Q: What surface does the binder cover on this target, a helix-turn-helix protein from Bacillaceae?

A: It covers the target's first strand, a nearby loop and helix, and an aromatic stretch toward the C-terminus. All structures and binding effects here are computed, and none is measured.

Q: The target sequence is: MKIEFGRCLLREVLRRAGMKQIDLAERSSKTETQISDYINGRKYMSYRTAIEFSIIIGCHAEEFYDWEYQGFKKEE

The starting minibinder is: GPEDEVEVTVIIRDSNGNIIERITARVPESSVAAAMSGEPIMMILSMSDKGVLVVLVFPNGTALVIRKIGDEVNVRVVSAEKYREEIEKFEASQ

In silico complex, binder last:
């Protein structure tokens, strides 16, 4: 089994939802700087933050990071 | 005898594609058998300079919990009710 986590997708999720970074900041307990830190990879979202953002935006928390999953391998 | 262990690998990359964390463990297949039933429906990453927690939630209501603190790696399968408790404990310790 292998899972890879890549870059933060918050900018893409906001754009798809028609929501600006300032709108997310106003509807959450975060500043625009804190949201920029997530977007630029300077900070990682806690699960609590990801859930909060997902509710505000109307998406799923697993959409905020690029990821790839491969199930458990069978042998040769 | 076939192999009784399976490999679990987590890779975390930054926005430039560099690996910033790698977790590798071999675990008894029986210990993760409930999590072998397809693709996860939810993935949770919580990471700090002290540790990493990854939770994969499967359609059958179980979760695979992968935790690295320092050099210690723990891999467990828990029920849907318990994985949130694991996350809360981890985040409270960060």
């Amino acid at each position: 089994m292998k899972i890879e986590f890549g870059r933060c997708l918050l900018r893409e999720v906001l754009r798809r939802a028609g929501m600006k970074q300032i709108d997310l900041a106003e509807r959450s307990s975060k500043t625009e700087t804190q949201i920029s830190d997530y977007i630029n990879g300077r900070k990682y979202m806690s699960y609590r933050t990801a859930i909060e953002f997902s509710i505000i935006i109307g998406c799923h928390a697993e959409e905020f990071y690029d990821w790839e999953y491969q199930g458990f391998k069978k042998e040769e | 005898g076939p192999e009784d262990e399976v490999e679990v690998t987590v890779i975390i990359r930054d926005s430039n594609g560099n690996i910033i964390e790698r977790i590798t463990a071999r675990v008894p297949e029986s210990s993760v058998a409930a999590a072998m039933s397809g693709e996860p429906i939810m993935m949770i990453l919580s990471m700090s300079d002290k540790g990493v927690l990854v939770v994969l939630v499967f359609p059958n209501g179980t979760a695979l919990v992968i935790r690295k603190i320092g050099d210690e790696v723990n891999v467990r399968v828990v029920s849907a009710e318990k994985y949130r408790e694991e996350i809360e404990k981890f985040e409270a310790s960060q």

How do they meet?

A: The binder's first strand pairs with the target's through backbone hydrogen bonds to Met1, Ile3 and Phe5. Nonpolar binder side chains cover target Phe5, Trp67, Tyr69 and Phe72, and the binder's second helix reaches target Tyr47. Each step mutates the baseline, the best design so far.

Q: What does D4Y+I41V do?

A: It gives a predicted gain and becomes the baseline. Neither loop position has a steady target contact beforehand. Afterward, binder Tyr4 only grazes target Glu76, Val41 still makes no lasting contact, and binder Val10 leaves target Phe5. These contacts don't explain the gain.

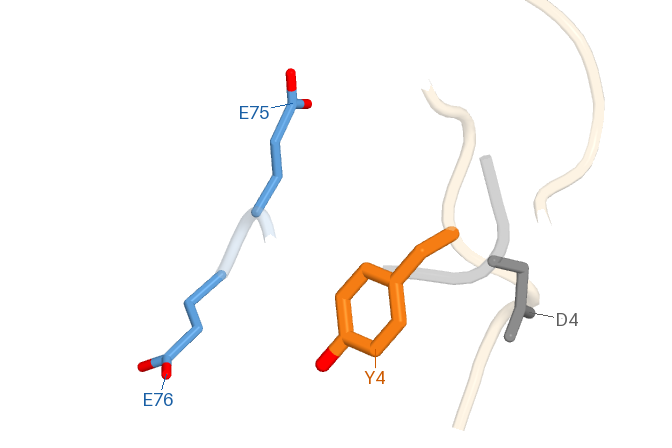
D4Y near target Glu75 and Glu76, with the old side chain gray, the new one orange and target residues blue. Throughout, dashed lines are the polar contacts of just the one model drawn; a bond that most other predictions lack is treated as absent in the text.

Q: And E7R+E91G?

A: The predicted loss is large. In the baseline, first-strand Glu7 pairs with target Met1, while second-helix Glu91 rests against target Ser46 and Tyr47 and hydrogen-bonds to the backbone of Tyr47 and Arg48. Glycine has no side chain for that job, but the mutant cannot be placed reliably, so the cause is uncertain.

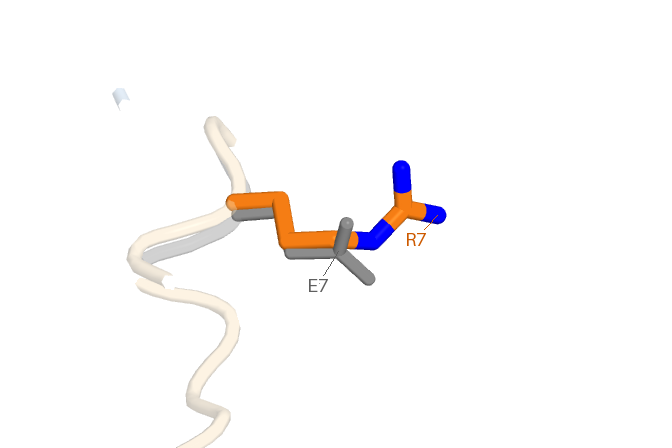
E7R, with no target residue close enough to draw.

Q: What about M43P?

A: The binder is more likely to bind, by the model, and the proline is kept. Like the methionine, this third-strand residue contacts target Phe5 and Trp67, while target Met1 trades binder Leu56 for Leu64. A compact, rigid ring may fit those aromatics at less cost in flexibility.

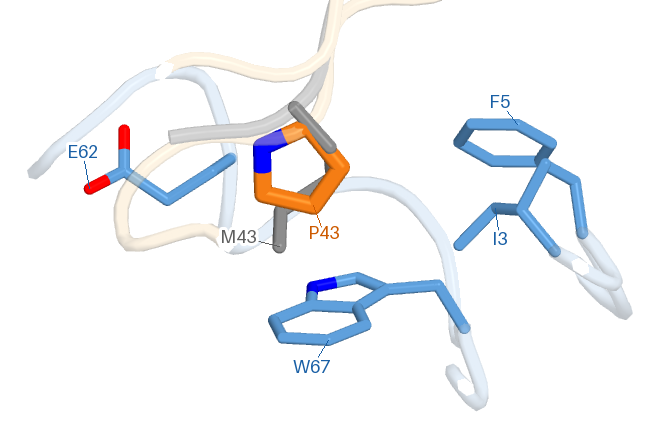
M43P beside target Ile3, Phe5, Glu62 and Trp67.

Q: How does R13V+M36S+P43M+E91N fare?

A: It is predicted to be strongly deleterious, and no dependable complex emerges. It removes first-strand Arg13's salt bridge to target Glu4, makes the first-helix residue against target Phe72 polar, reverses the proline and replaces Glu91. Any of these could contribute.

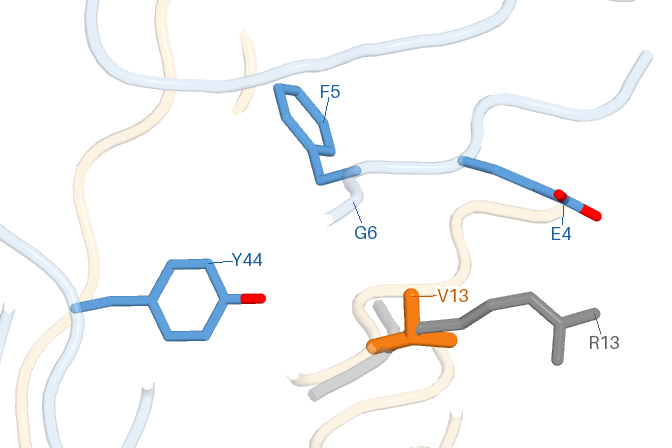
R13V with target Glu4, Phe5, Gly6 and Tyr44.

Q: What happens with A25R+E91R?

A: The result is a predicted loss. Second-strand position 25 has no steady target contact either way. Binder Arg91 gives up the glutamate's hydrogen bonds and lies against target Arg48, so repulsion between positive charges is a plausible cause.

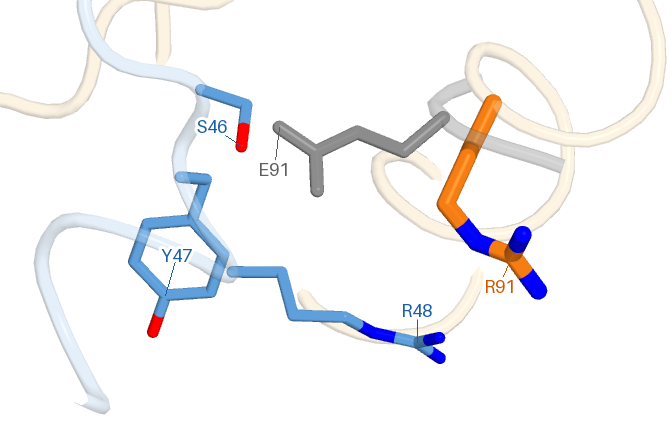
E91R near target Ser46, Tyr47 and Arg48.

Q: And S46L?

A: The design is less likely to bind, by the model. The binder's third-strand serine only brushes target Ser46 and Tyr47. Leucine settles against both, but binder Glu91 stops nestling against them, so the new contact may come at a neighbor's expense.

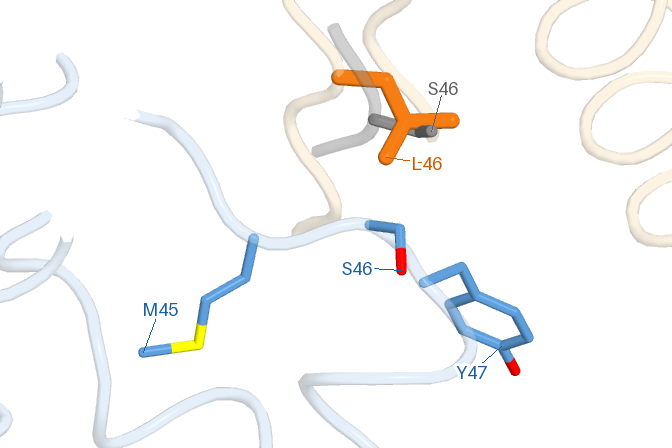
S46L beside target Met45, Ser46 and Tyr47.

Q: What does V8N+V41Y do?

A: It is predicted to be neutral, so the baseline stands. First-strand Asn8 keeps the valine's contacts with target Met1 and Phe72, and loop residue 41 still skims target Glu62. Binder Leu56 and Ile66 pick up Met1, without evident benefit.

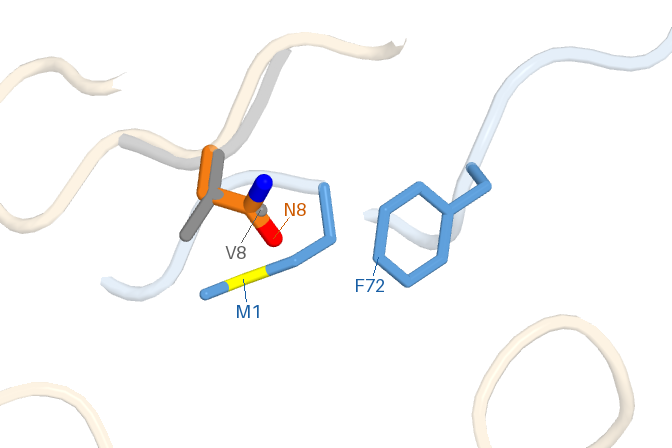
V8N with target Met1 and Phe72.

Q: How about M36A?

A: Predicted binding is about unchanged, and the mutation is not kept. Alanine scarcely reaches target Phe72, which the methionine lies against, and target Met1 swaps binder Leu64 for Leu56. The long side chain seems dispensable.

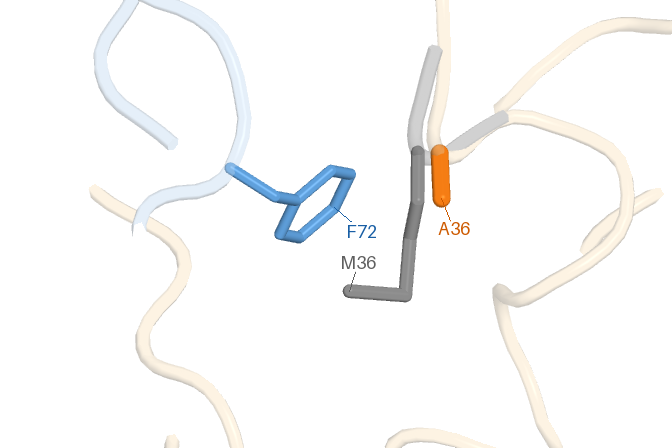
M36A near target Phe72.

Q: And T9W+E91I?

A: The pair is predicted to be deleterious. First-strand Trp9 preserves the threonine's backbone bonds to target Met1 and Ile3 and its contact with Lys2. Binder Ile91 loses all steady contact, making it the likelier cause, though binder Leu64 also leaves Met1.

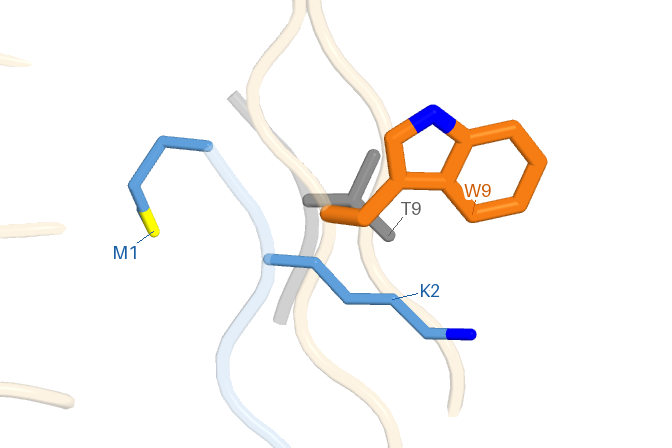
T9W beside target Met1 and Lys2.

Q: What comes of V6I+S15K+M36A+S46L?

A: A predicted gain makes this the new baseline. First-strand Ile6 and helical Ala36 both contact target Phe72, although binder Val8 and Leu64 let go of it. Loop residue Lys15 hydrogen-bonds to target Asn40, which the serine hardly reaches. Binder Leu46 leans on target Tyr47, now without displacing Glu91, and Val10 regains target Phe5. Alone, M36A is neutral and S46L a predicted loss, so the benefit may come from the other mutations or from the combination.

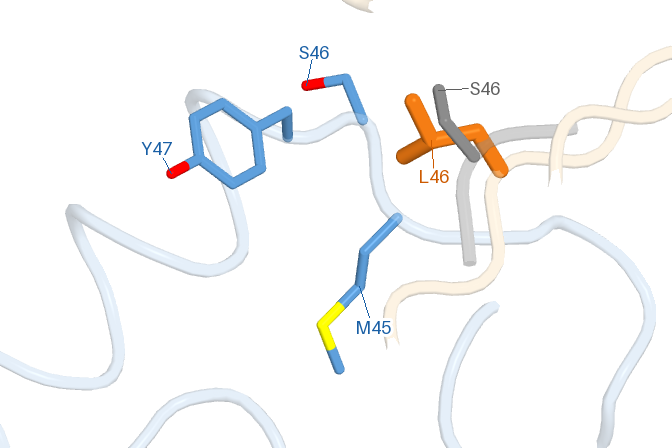
S46L with target Met45, Ser46 and Tyr47.

Q: What about V8Y?

A: Binding becomes less likely, by the model. Tyrosine keeps the valine's contact with target Met1, but binder Thr9 loses target Lys2, and Val32 and Ala36 lose target Phe72. The bulky ring may disturb this end of the interface.

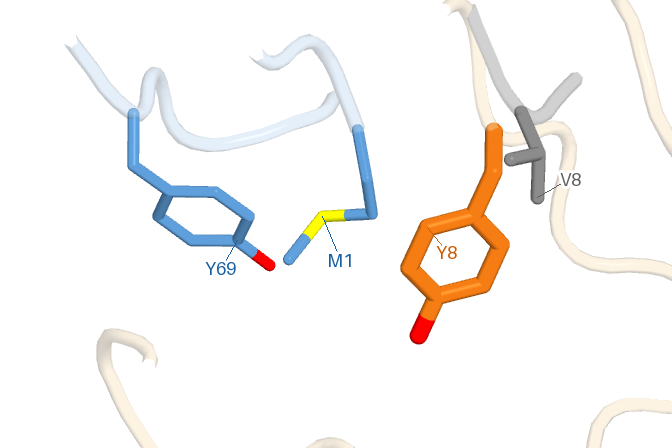
V8Y near target Met1 and Tyr69.

Q: How does I6V+R13Y+E39G+V41D fare?

A: It brings a predicted loss. Binder Tyr13 keeps the strand pairing with target Phe5, but offers Glu4 a hydrogen bond and nonpolar contact in place of a salt bridge. Loop residue 39 and Leu56 both loosen from target Tyr69. Binder Val6 still meets target Phe72, and Asp41 sits at the fringe of the similarly charged target Glu62. No single mutation can be blamed.

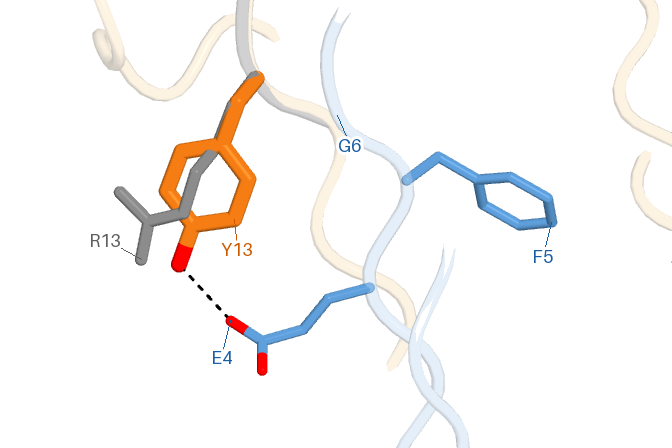
R13Y beside target Glu4, Phe5 and Gly6.

Q: And P40S?

A: It is predicted to be beneficial and joins the baseline. The loop proline rests on target Tyr69, which serine only grazes. Binder Val41 gains target Trp67 and Phe58 gains Met1, while Val32, Leu45 and Leu56 lose target Phe72, Tyr44 and Tyr69, respectively. A more flexible loop may let the binder settle differently.

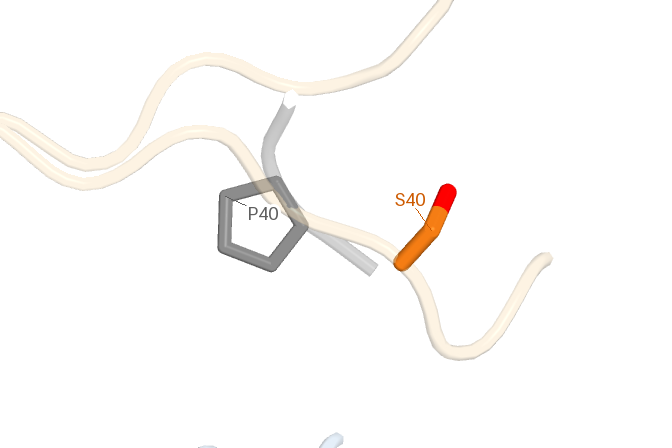
P40S, with the old binder laid onto the new pose and no target residue close enough to draw.

Q: What does I11R do?

A: The predicted effect is neutral, and isoleucine stays. Arginine retains the first-strand backbone bonds to target Ile3 and Phe5 and touches Glu4, but no longer Lys2. Binder Arg13 gains packing against Glu4, while Thr9 and Pro43 lose target Lys2 and Ile3. Backbone pairing may matter more here than the side chain.

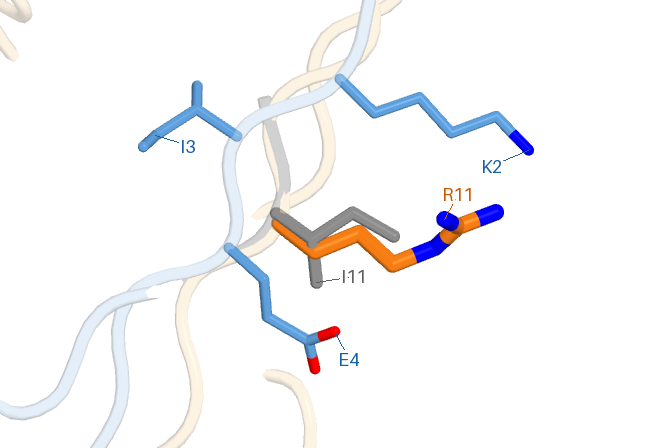
I11R with target Lys2, Ile3 and Glu4.

Q: What about K15E+E91R?

A: The binder is far less likely to bind, by the model. Its Glu15 lies against target Arg7 and Asn40, which the lysine now only brushes. Binder Arg91 again forfeits hydrogen bonding to target Tyr47 and faces Arg48. That repeated charge clash is suspect, although K15E may contribute.

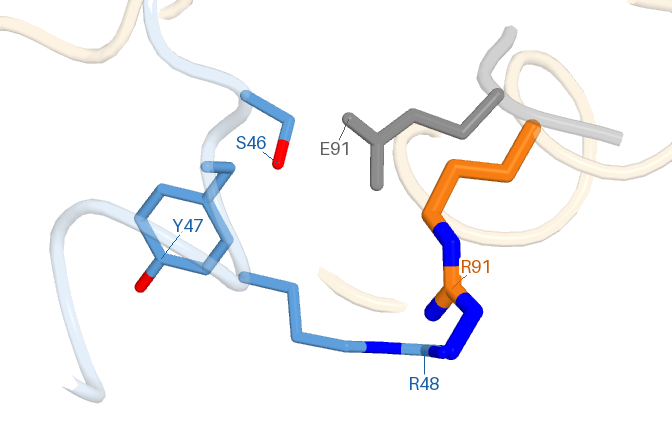
E91R beside target Ser46, Tyr47 and Arg48.

Q: And V8I+I11M+L56F+R84P?

A: The predicted loss is large, with no trustworthy placement on the target. In the baseline, binder Val8 meets target Met1, Ile11 meets Lys2 and Glu4, fourth-strand Leu56 meets Ile3, and second-helix Arg84 skims Tyr47. Proline could break that helix and phenylalanine could crowd Ile3, but neither is tested alone.

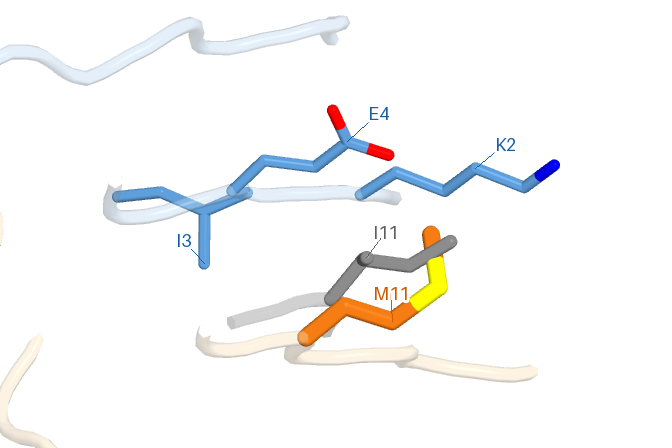
I11M near target Lys2, Ile3 and Glu4.

Q: Which design is best overall?

A: The one carrying D4Y+V6I+S15K+M36A+P40S+I41V+M43P+S46L. It is far more likely to bind than the start, by the model, and its interface is predicted with confidence.

Its sequence is: GPEYEIEVTVIIRDKNGNIIERITARVPESSVAAAASGESVMPILLMSDKGVLVVLVFPNGTALVIRKIGDEVNVRVVSAEKYREEIEKFEASQ

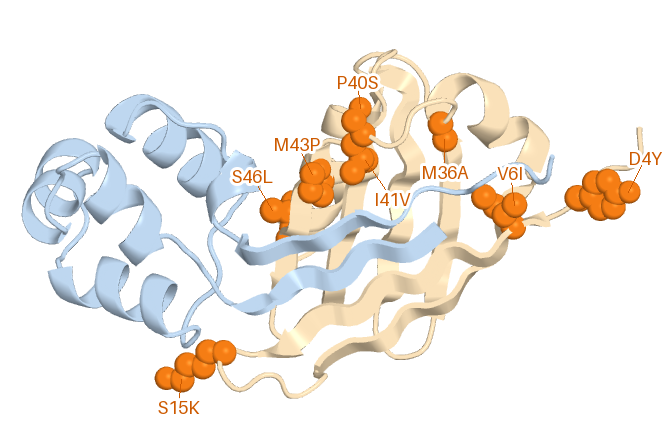
The whole final complex, with the target pale blue, the binder pale orange and side chains that differ from the start as orange spheres.

Q: What does this target want from a binder?

A: The predictions favor a strand, binder residues 7 to 13, paired with the backbone of target Met1, Ile3 and Phe5, with Arg13 forming a salt bridge to target Glu4. Nonpolar binder residues Val10, Ile12, Pro43, Leu45, Val54 and Leu56 cover the patch around target Ile3 and Phe5, and Ile6 and Ala36 meet target Phe72. Proline at 43 and serine at 40 each give a predicted gain alone, while position 11 tolerates arginine.

At target Tyr47, the predictions favor nonpolar Ile44 and Ile87 alongside the hydrogen-bonding Glu91, with Leu46 helpful at most in combination. Every step replacing Glu91 is a predicted loss, though always with other mutations present. The things to avoid appear to be positive charge facing target Arg48, a bulky ring at binder position 8, and changes that displace Glu91.